The surface this nanobody covers is largely hydrophobic: a patch of helices and neighbouring loops on a YbaB/EbfC family DNA-binding protein from Mycolicibacterium.

Target sequence: MDGVYDYPGHEVEEVADDGFGAIDGEGEPEDEEQIPVVQVINPPGTVTVTAYLNGSVAQVELDPKVTMLTEAQLADEIRFVAGVAAKRATAVVHVGTVNMLVEQGMDFREARDFVGTNMPFATPEQAGEADRALIARHSER

Starting nanobody: QVQLVETGGGLVQPGGSLRLSCTASGFIFSNSIMTWYRQAPGKQRELVAVIIIFFDATNYTDSVRGRFTISRDNTKNMVYLQMNSLKPEDTAVYYCNVFNTDSWGQGTQVTVSS

Folding the sequences together gives this model.
Amino acid sequence: MDGVYDYPGHEVEEVADDGFGAIDGEGEPEDEEQIPVVQVINPPGTVTVTAYLNGSVAQVELDPKVTMLTEAQLADEIRFVAGVAAKRATAVVHVGTVNMLVEQGMDFREARDFVGTNMPFATPEQAGEADRALIARHSER
Amino acid sequence: QVQLVETGGGLVQPGGSLRLSCTASGFIFSNSIMTWYRQAPGKQRELVAVIIIFFDATNYTDSVRGRFTISRDNTKNMVYLQMNSLKPEDTAVYYCNVFNTDSWGQGTQVTVSS
Repeated sequence: MDGVYDYPGHEVEEVADDGFGAIDGEGEPEDEEQIPVVQVINPPGTVTVTAYLNGSVAQVELDPKVTMLTEAQLADEIRFVAGVAAKRATAVVHVGTVNMLVEQGMDFREARDFVGTNMPFATPEQAGEADRALIARHSER
Repeated sequence: QVQLVETGGGLVQPGGSLRLSCTASGFIFSNSIMTWYRQAPGKQRELVAVIIIFFDATNYTDSVRGRFTISRDNTKNMVYLQMNSLKPEDTAVYYCNVFNTDSWGQGTQVTVSS
């Protein structure tokens, strides 16, 4: 298991791309500098999805090798990778929020339960399951 | 100590809009989770909307989703509730609150009536 499941781990310990500080490339309002993003690349490297921390898609990038897929296969792959990106992105917020509450003195289990009940975020466990499902989808050979 | 002041309530016709404001002090605003609750006569206080200030991440109870928008202004330490397409069942006293505190303001009355 990677570091995504370790709530006390504020450090970036997973091998995936940095989930914070990714490029947004556009001008922004003066009261916000950059919009953080999460990027997920499928194992073949053919589909890359960049998601905002609320889970919405910022960008989809396709490698020319995707022309080996039918339109239906490509659509399904994009949907799958985007789902993983959303879960990873919202799990970052989940962990960050829980850590913030604990640093302010809240009990860990209470903080975790509050976030899980009241916010539409993936848990770190769900994000890990999504990552493994993406790998398994492409590792049957 | 945490202090909360709600403003912006009033009488409005069905389908109308109001914008509630919450001025907050006595805590580190950027690290807080701010909530709006409402309490109608004879009913339990219910959560309406939540915002995690640092992440600008929001959620809503189902009955207001798509009609209400919670937002914040970090420079003024203020939280807002934009309420559109108001219905008679939205009539209540609205309170803002800082999660994990027992501090409450006086609230602001919203009345939706023909």

Residues are numbered sequentially along each chain, not by an antibody scheme. All structures and outcomes here come from computer prediction, with nothing measured at the bench. Each step makes substitutions in the parent, the best design so far.

## Step 1: Positions 31, 57 and 99

What does N31R + A57I + F99K do, with one substitution in each CDR?

Result: Predicted affinity rises sharply, and this variant becomes the parent. Arg31 keeps the asparagine's contacts with the target's Met100 and Gln104 and adds a salt bridge to Glu103. Ala57 touched only the target's Phe121, while the larger Ile57 also reaches Asn54 and Val93. Lys99, with its long aliphatic stem, lies against the target's Leu101, Met106 and Phe114, as the phenylalanine did. The salt bridge and extra packing plausibly both help.

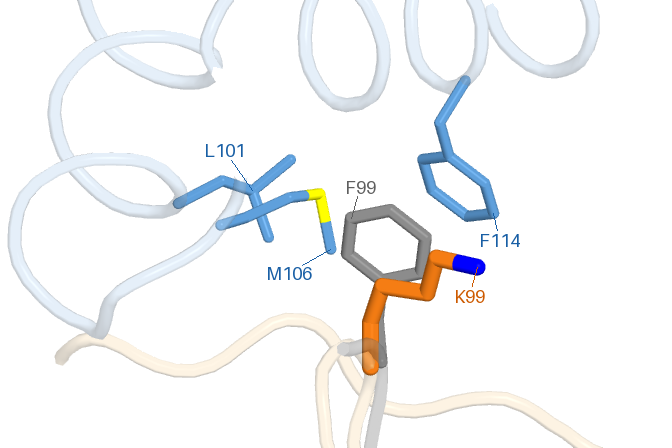
F99K beside Leu101, Met106 and Phe114, with the old binder overlaid on the new pose: old side chain gray, new one orange, target residues blue. Throughout, dashed lines are the polar contacts of just the one model drawn; a bond that most other predictions lack is treated as absent in the text.

## Step 2: Positions 54 and 59

How does F54R + N59G, both in CDR2, compare?

Result: Predicted binding is essentially unchanged, so the parent stays. The binder's residue 54 leaves the target's Met100, and Gly59 lacks the asparagine's hydrogen bond to the target's Asn118 backbone. The nanobody docks differently, and these losses don't explain why it holds level.

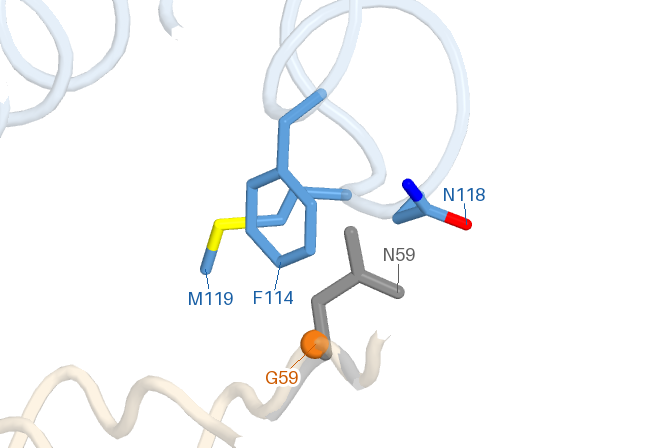
N59G near the target's Phe114, Asn118 and Met119, with the old binder overlaid on the new pose.

## Step 3: Positions 31 and 54

What happens with R31H + F54Y?

Result: The variant is predicted to bind far more weakly. His31, shorter and mostly uncharged, loses the salt bridge to the target's Glu103, and Tyr54 only grazes Met100. The pose shifts, and CDR3 gives up contacts with the target's Leu101 and Met106.

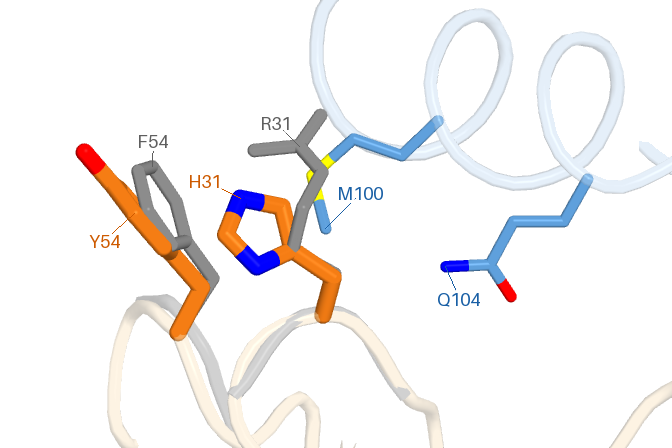
R31H + F54Y by the target's Met100 and Gln104, with the old binder overlaid on the new pose.

## Step 4: Positions 33, 55 and 99

How does the nanobody take I33V + F55M + K99Q?

Result: Predicted affinity falls. The binder's Phe55 had nestled among the target's Phe20, Leu53, Val93, Gly96 and Met100, and flexible Met55 keeps only Val93 of these. Val33 and Gln99 both leave the target's Leu101 for Met100. The whole pose changes, so no single substitution can be blamed.

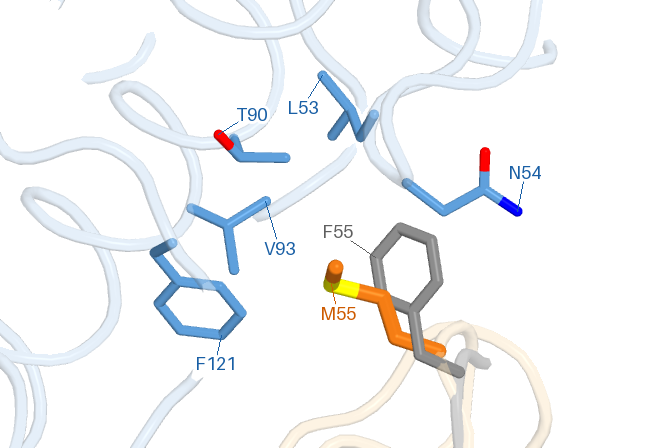
F55M near the target's Leu53, Asn54, Val93 and Phe121, with the old binder overlaid on the new pose.

## Step 5: Positions 32 and 54

What comes of S32I + F54K?

Result: Predicted binding is reduced. Ser32 only brushed the target's Gln104, and Ile32 finds no lasting partner. Neither does Lys54, where phenylalanine had rested on the target's Met100. The binder's Phe55 loses Met100 too, suggesting looser hydrophobic packing.

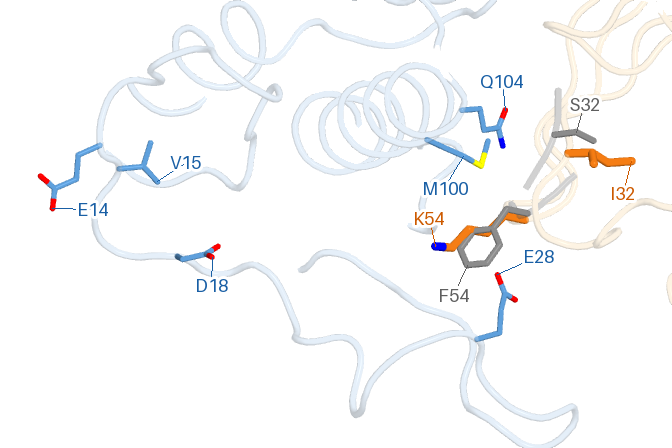
S32I + F54K, with target residues including Met100 and Gln104.

## Step 6: Positions 52 and 54

Where does I52L + F54W leave the design?

Result: Predicted affinity drops steeply. Ile52 sat against the target's Thr97, Met119 and Phe121, which Leu52 here only skims. Trp54 fails to keep the contact with Met100. Both substitutions preserve hydrophobic character, so shape may be the problem for one or both.

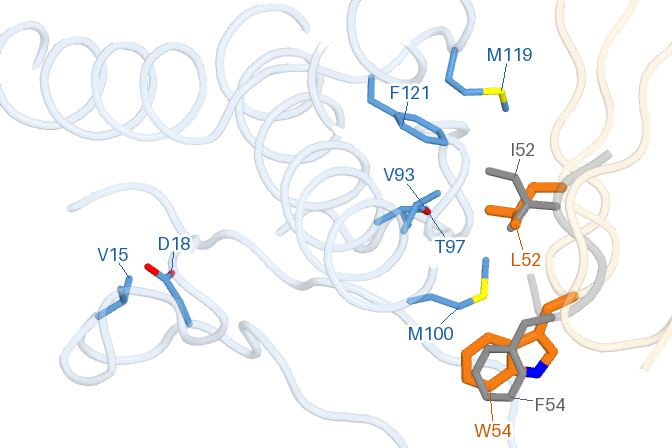
I52L + F54W, with target residues including Thr97, Met100, Met119 and Phe121.

## Step 7: Positions 31 and 55

What is the effect of R31F + F55W?

Result: This design is predicted to bind much more weakly. Phe31 still lies on the target's Met100 but cannot form a salt bridge with Glu103. Trp55 gains a hydrogen bond to the target's Thr97 while losing Phe20 and Gly96. The new bond apparently does not make up for the losses.

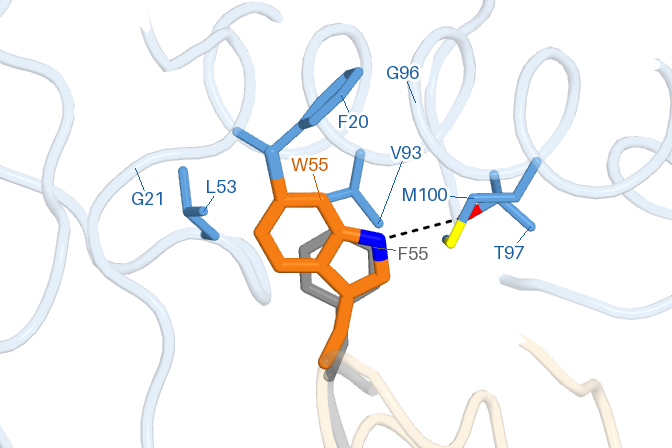
F55W among the target's Leu53, Val93, Gly96, Thr97 and Met100.

## Step 8: Positions 54, 55 and 57

How does CDR2 respond to F54M + F55L + I57L?

Result: Predicted binding is greatly reduced. Met54 trades the target's Met100 for Phe20, and Leu55 loses Leu53, Gly96 and Met100. Leu57 keeps the isoleucine's partners, but the binder's Arg31 loses its salt bridge. Aliphatic chains may cover this surface less well than the two flat rings.

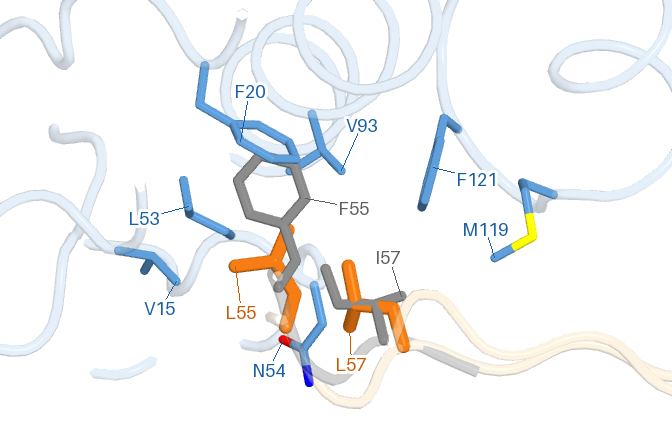
F55L + I57L near the target's Phe20, Asn54, Val93 and Phe121.

## Step 9: Positions 57 and 59

What follows from I57F + N59Q?

Result: Predicted affinity falls a long way. Phe57, though larger than isoleucine, no longer touches the target's Val93. Gln59 stays on the target's Met119 and Pro120 but loses the hydrogen bond to the Asn118 backbone, perhaps because its amide sits one carbon further out.

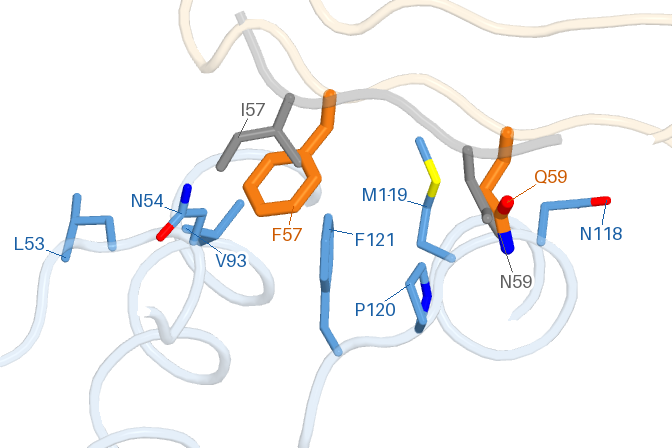
I57F + N59Q, with the target's Val93, Asn118, Met119, Pro120 and Phe121.

## Step 10: Positions 52 and 55

How does I52L + F55Y fare?

Result: The variant is predicted to bind more tightly and becomes the parent. Leu52 packs against the target's Thr97, Met119 and Phe121, as isoleucine did. Tyr55 keeps the ring's contacts with Leu53, Val93, Gly96 and Met100, dropping Phe20. These contacts don't explain the gain, but they show that I52L, also present in step 6, can fit given different neighbours.

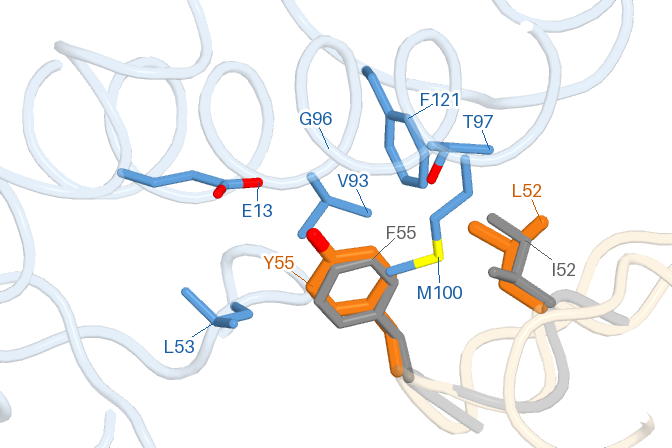
I52L + F55Y among the target's Leu53, Val93, Gly96, Thr97, Met100 and Phe121.

## Step 11: Positions 55 and 99

What does Y55H + K99W do to the new parent?

Result: Predicted binding is much weaker. Trp99 keeps the lysine's partners and adds the target's Glu110 and Ala111. The smaller, more polar His55 retains only Val93, and the binder's Leu52 and Phe54 lose contacts too. Extra packing in CDR3 does not seem to offset a loosened CDR2.

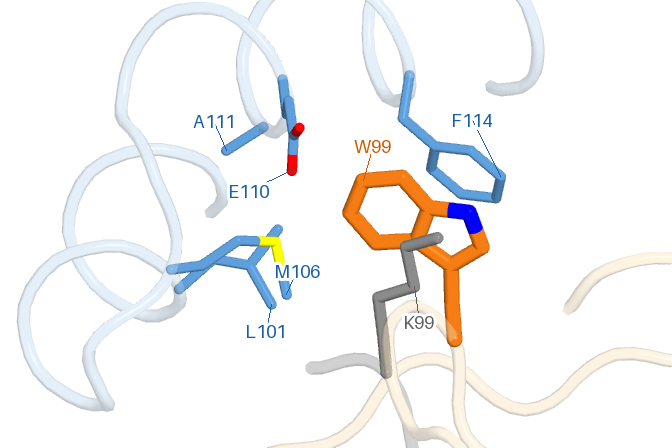
K99W beside the target's Leu101, Met106, Glu110, Ala111 and Phe114.

## Step 12: Positions 31, 35 and 100

What about R31N + T35V + N100D?

Result: Predicted affinity declines sharply. Back as asparagine, the binder's residue 31 loses the target's Glu103 and Met100. Val35, like threonine, hardly meets the target's Phe114. Asp100 stays on the target's Met106 but lacks the asparagine's hydrogen bond to the Gln104 backbone. All three replacements for Arg31 have now lost the salt bridge and fared badly, though always alongside other substitutions.

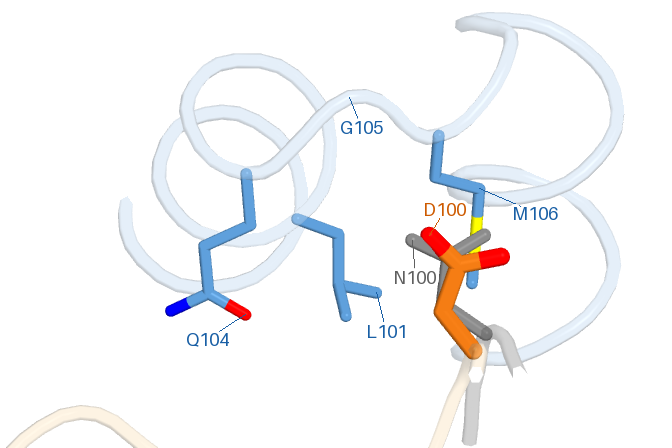
N100D near the target's Leu101, Gln104, Gly105 and Met106.

## Step 13: Positions 32 and 57

How does S32D + I57N turn out?

Result: The design is predicted to bind far more weakly, in a different pose. Asp32 loses the serine's light touch on the target's Gln104. Polar Asn57 keeps Phe121 but lets go of the target's Asn54 and Val93, consistent with this site preferring a hydrophobic side chain.

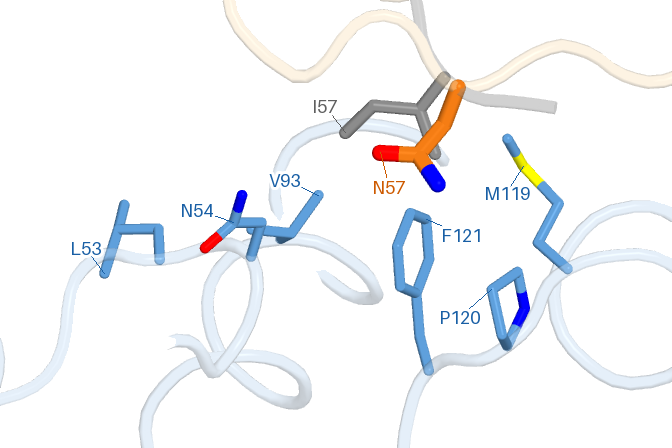
I57N near the target's Asn54, Val93 and Phe121, with the old binder overlaid on the new pose.

## Step 14: Positions 33 and 100

What changes with I33V + N100G?

Result: Predicted binding is improved, and the variant becomes the parent. Val33 keeps the target's Leu101 but loses Thr97 and Phe114. Gly100 gives up the hydrogen bond to the target's Gln104 backbone and most contact with Met106, while the binder's Thr101 now rests on Gln104. Glycine may let CDR3 settle differently, but the contacts alone don't account for the gain.

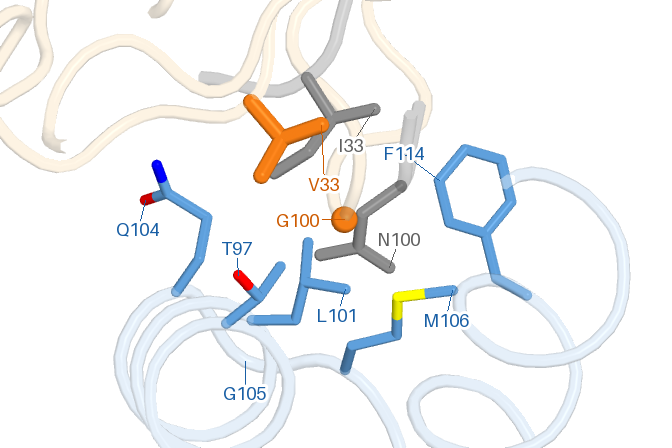
I33V + N100G, with the target's Thr97, Leu101, Gln104, Met106 and Phe114.

## Step 15: Positions 32 and 55

What does S32M + Y55G bring?

Result: Predicted affinity plunges, and the complex can no longer be modelled reliably. Ser32 had no stable target contact, whereas Tyr55 covered the target's Leu53, Val93, Gly96 and Met100. Removing that ring is the likelier cause, though Met32 may contribute.

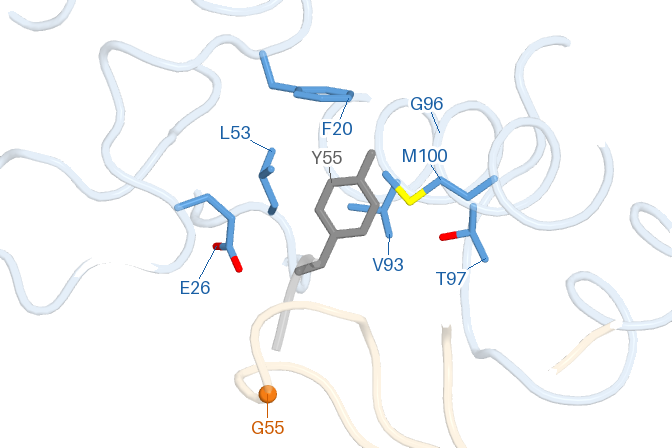
Y55G overlaid on the parent's pose, near the target's Leu53, Val93, Gly96 and Met100.

## What the target wants

The best design comes from step 14 and carries N31R + I33V + I52L + F55Y + A57I + F99K + N100G. It is predicted to bind far more tightly than the starting nanobody, with a confidently modelled interface.

Final sequence: QVQLVETGGGLVQPGGSLRLSCTASGFIFSRSVMTWYRQAPGKQRELVAVILIFYDITNYTDSVRGRFTISRDNTKNMVYLQMNSLKPEDTAVYYCNVKGTDSWGQGTQVTVSS

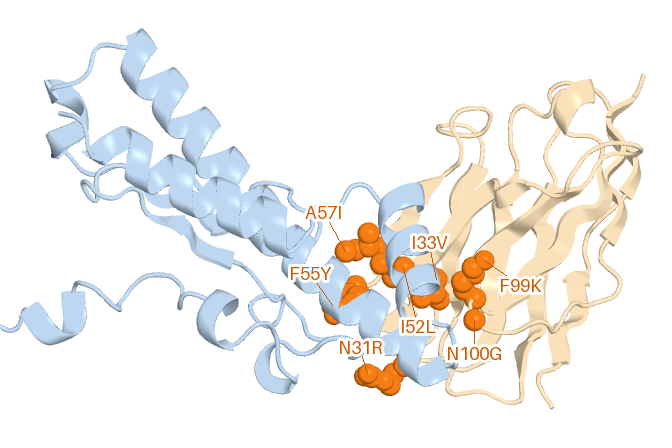
The final complex, with the target pale blue, the binder pale orange and side chains that differ from the start as orange spheres.

Every substitution was tested in company, so the rules for single positions are inferences. The predictions favor a hydrophobic CDR2: leucine or isoleucine at 52 against the target's Thr97, Met119 and Phe121, tyrosine or phenylalanine at 55 over Val93 and Gly96, and isoleucine at 57 spanning Val93 and Phe121. The binder's Phe54 on Met100 and Asn59 bonded to the Asn118 backbone look worth keeping, although one variant held level without them in another pose.

Around that core, they favor the binder's Arg31 paired with the target's Glu103, a small aliphatic residue at 33 on Leu101, and Lys99 lying across Leu101, Met106 and Phe114. Glycine is accommodated at binder position 100.

The predictions argue against giving up Arg31, enlarging Ser32, making 57 polar or aromatic, or putting anything but phenylalanine or tyrosine at 55. Bulk alone is a poor guide, since every variant that introduced tryptophan is predicted to bind much more weakly.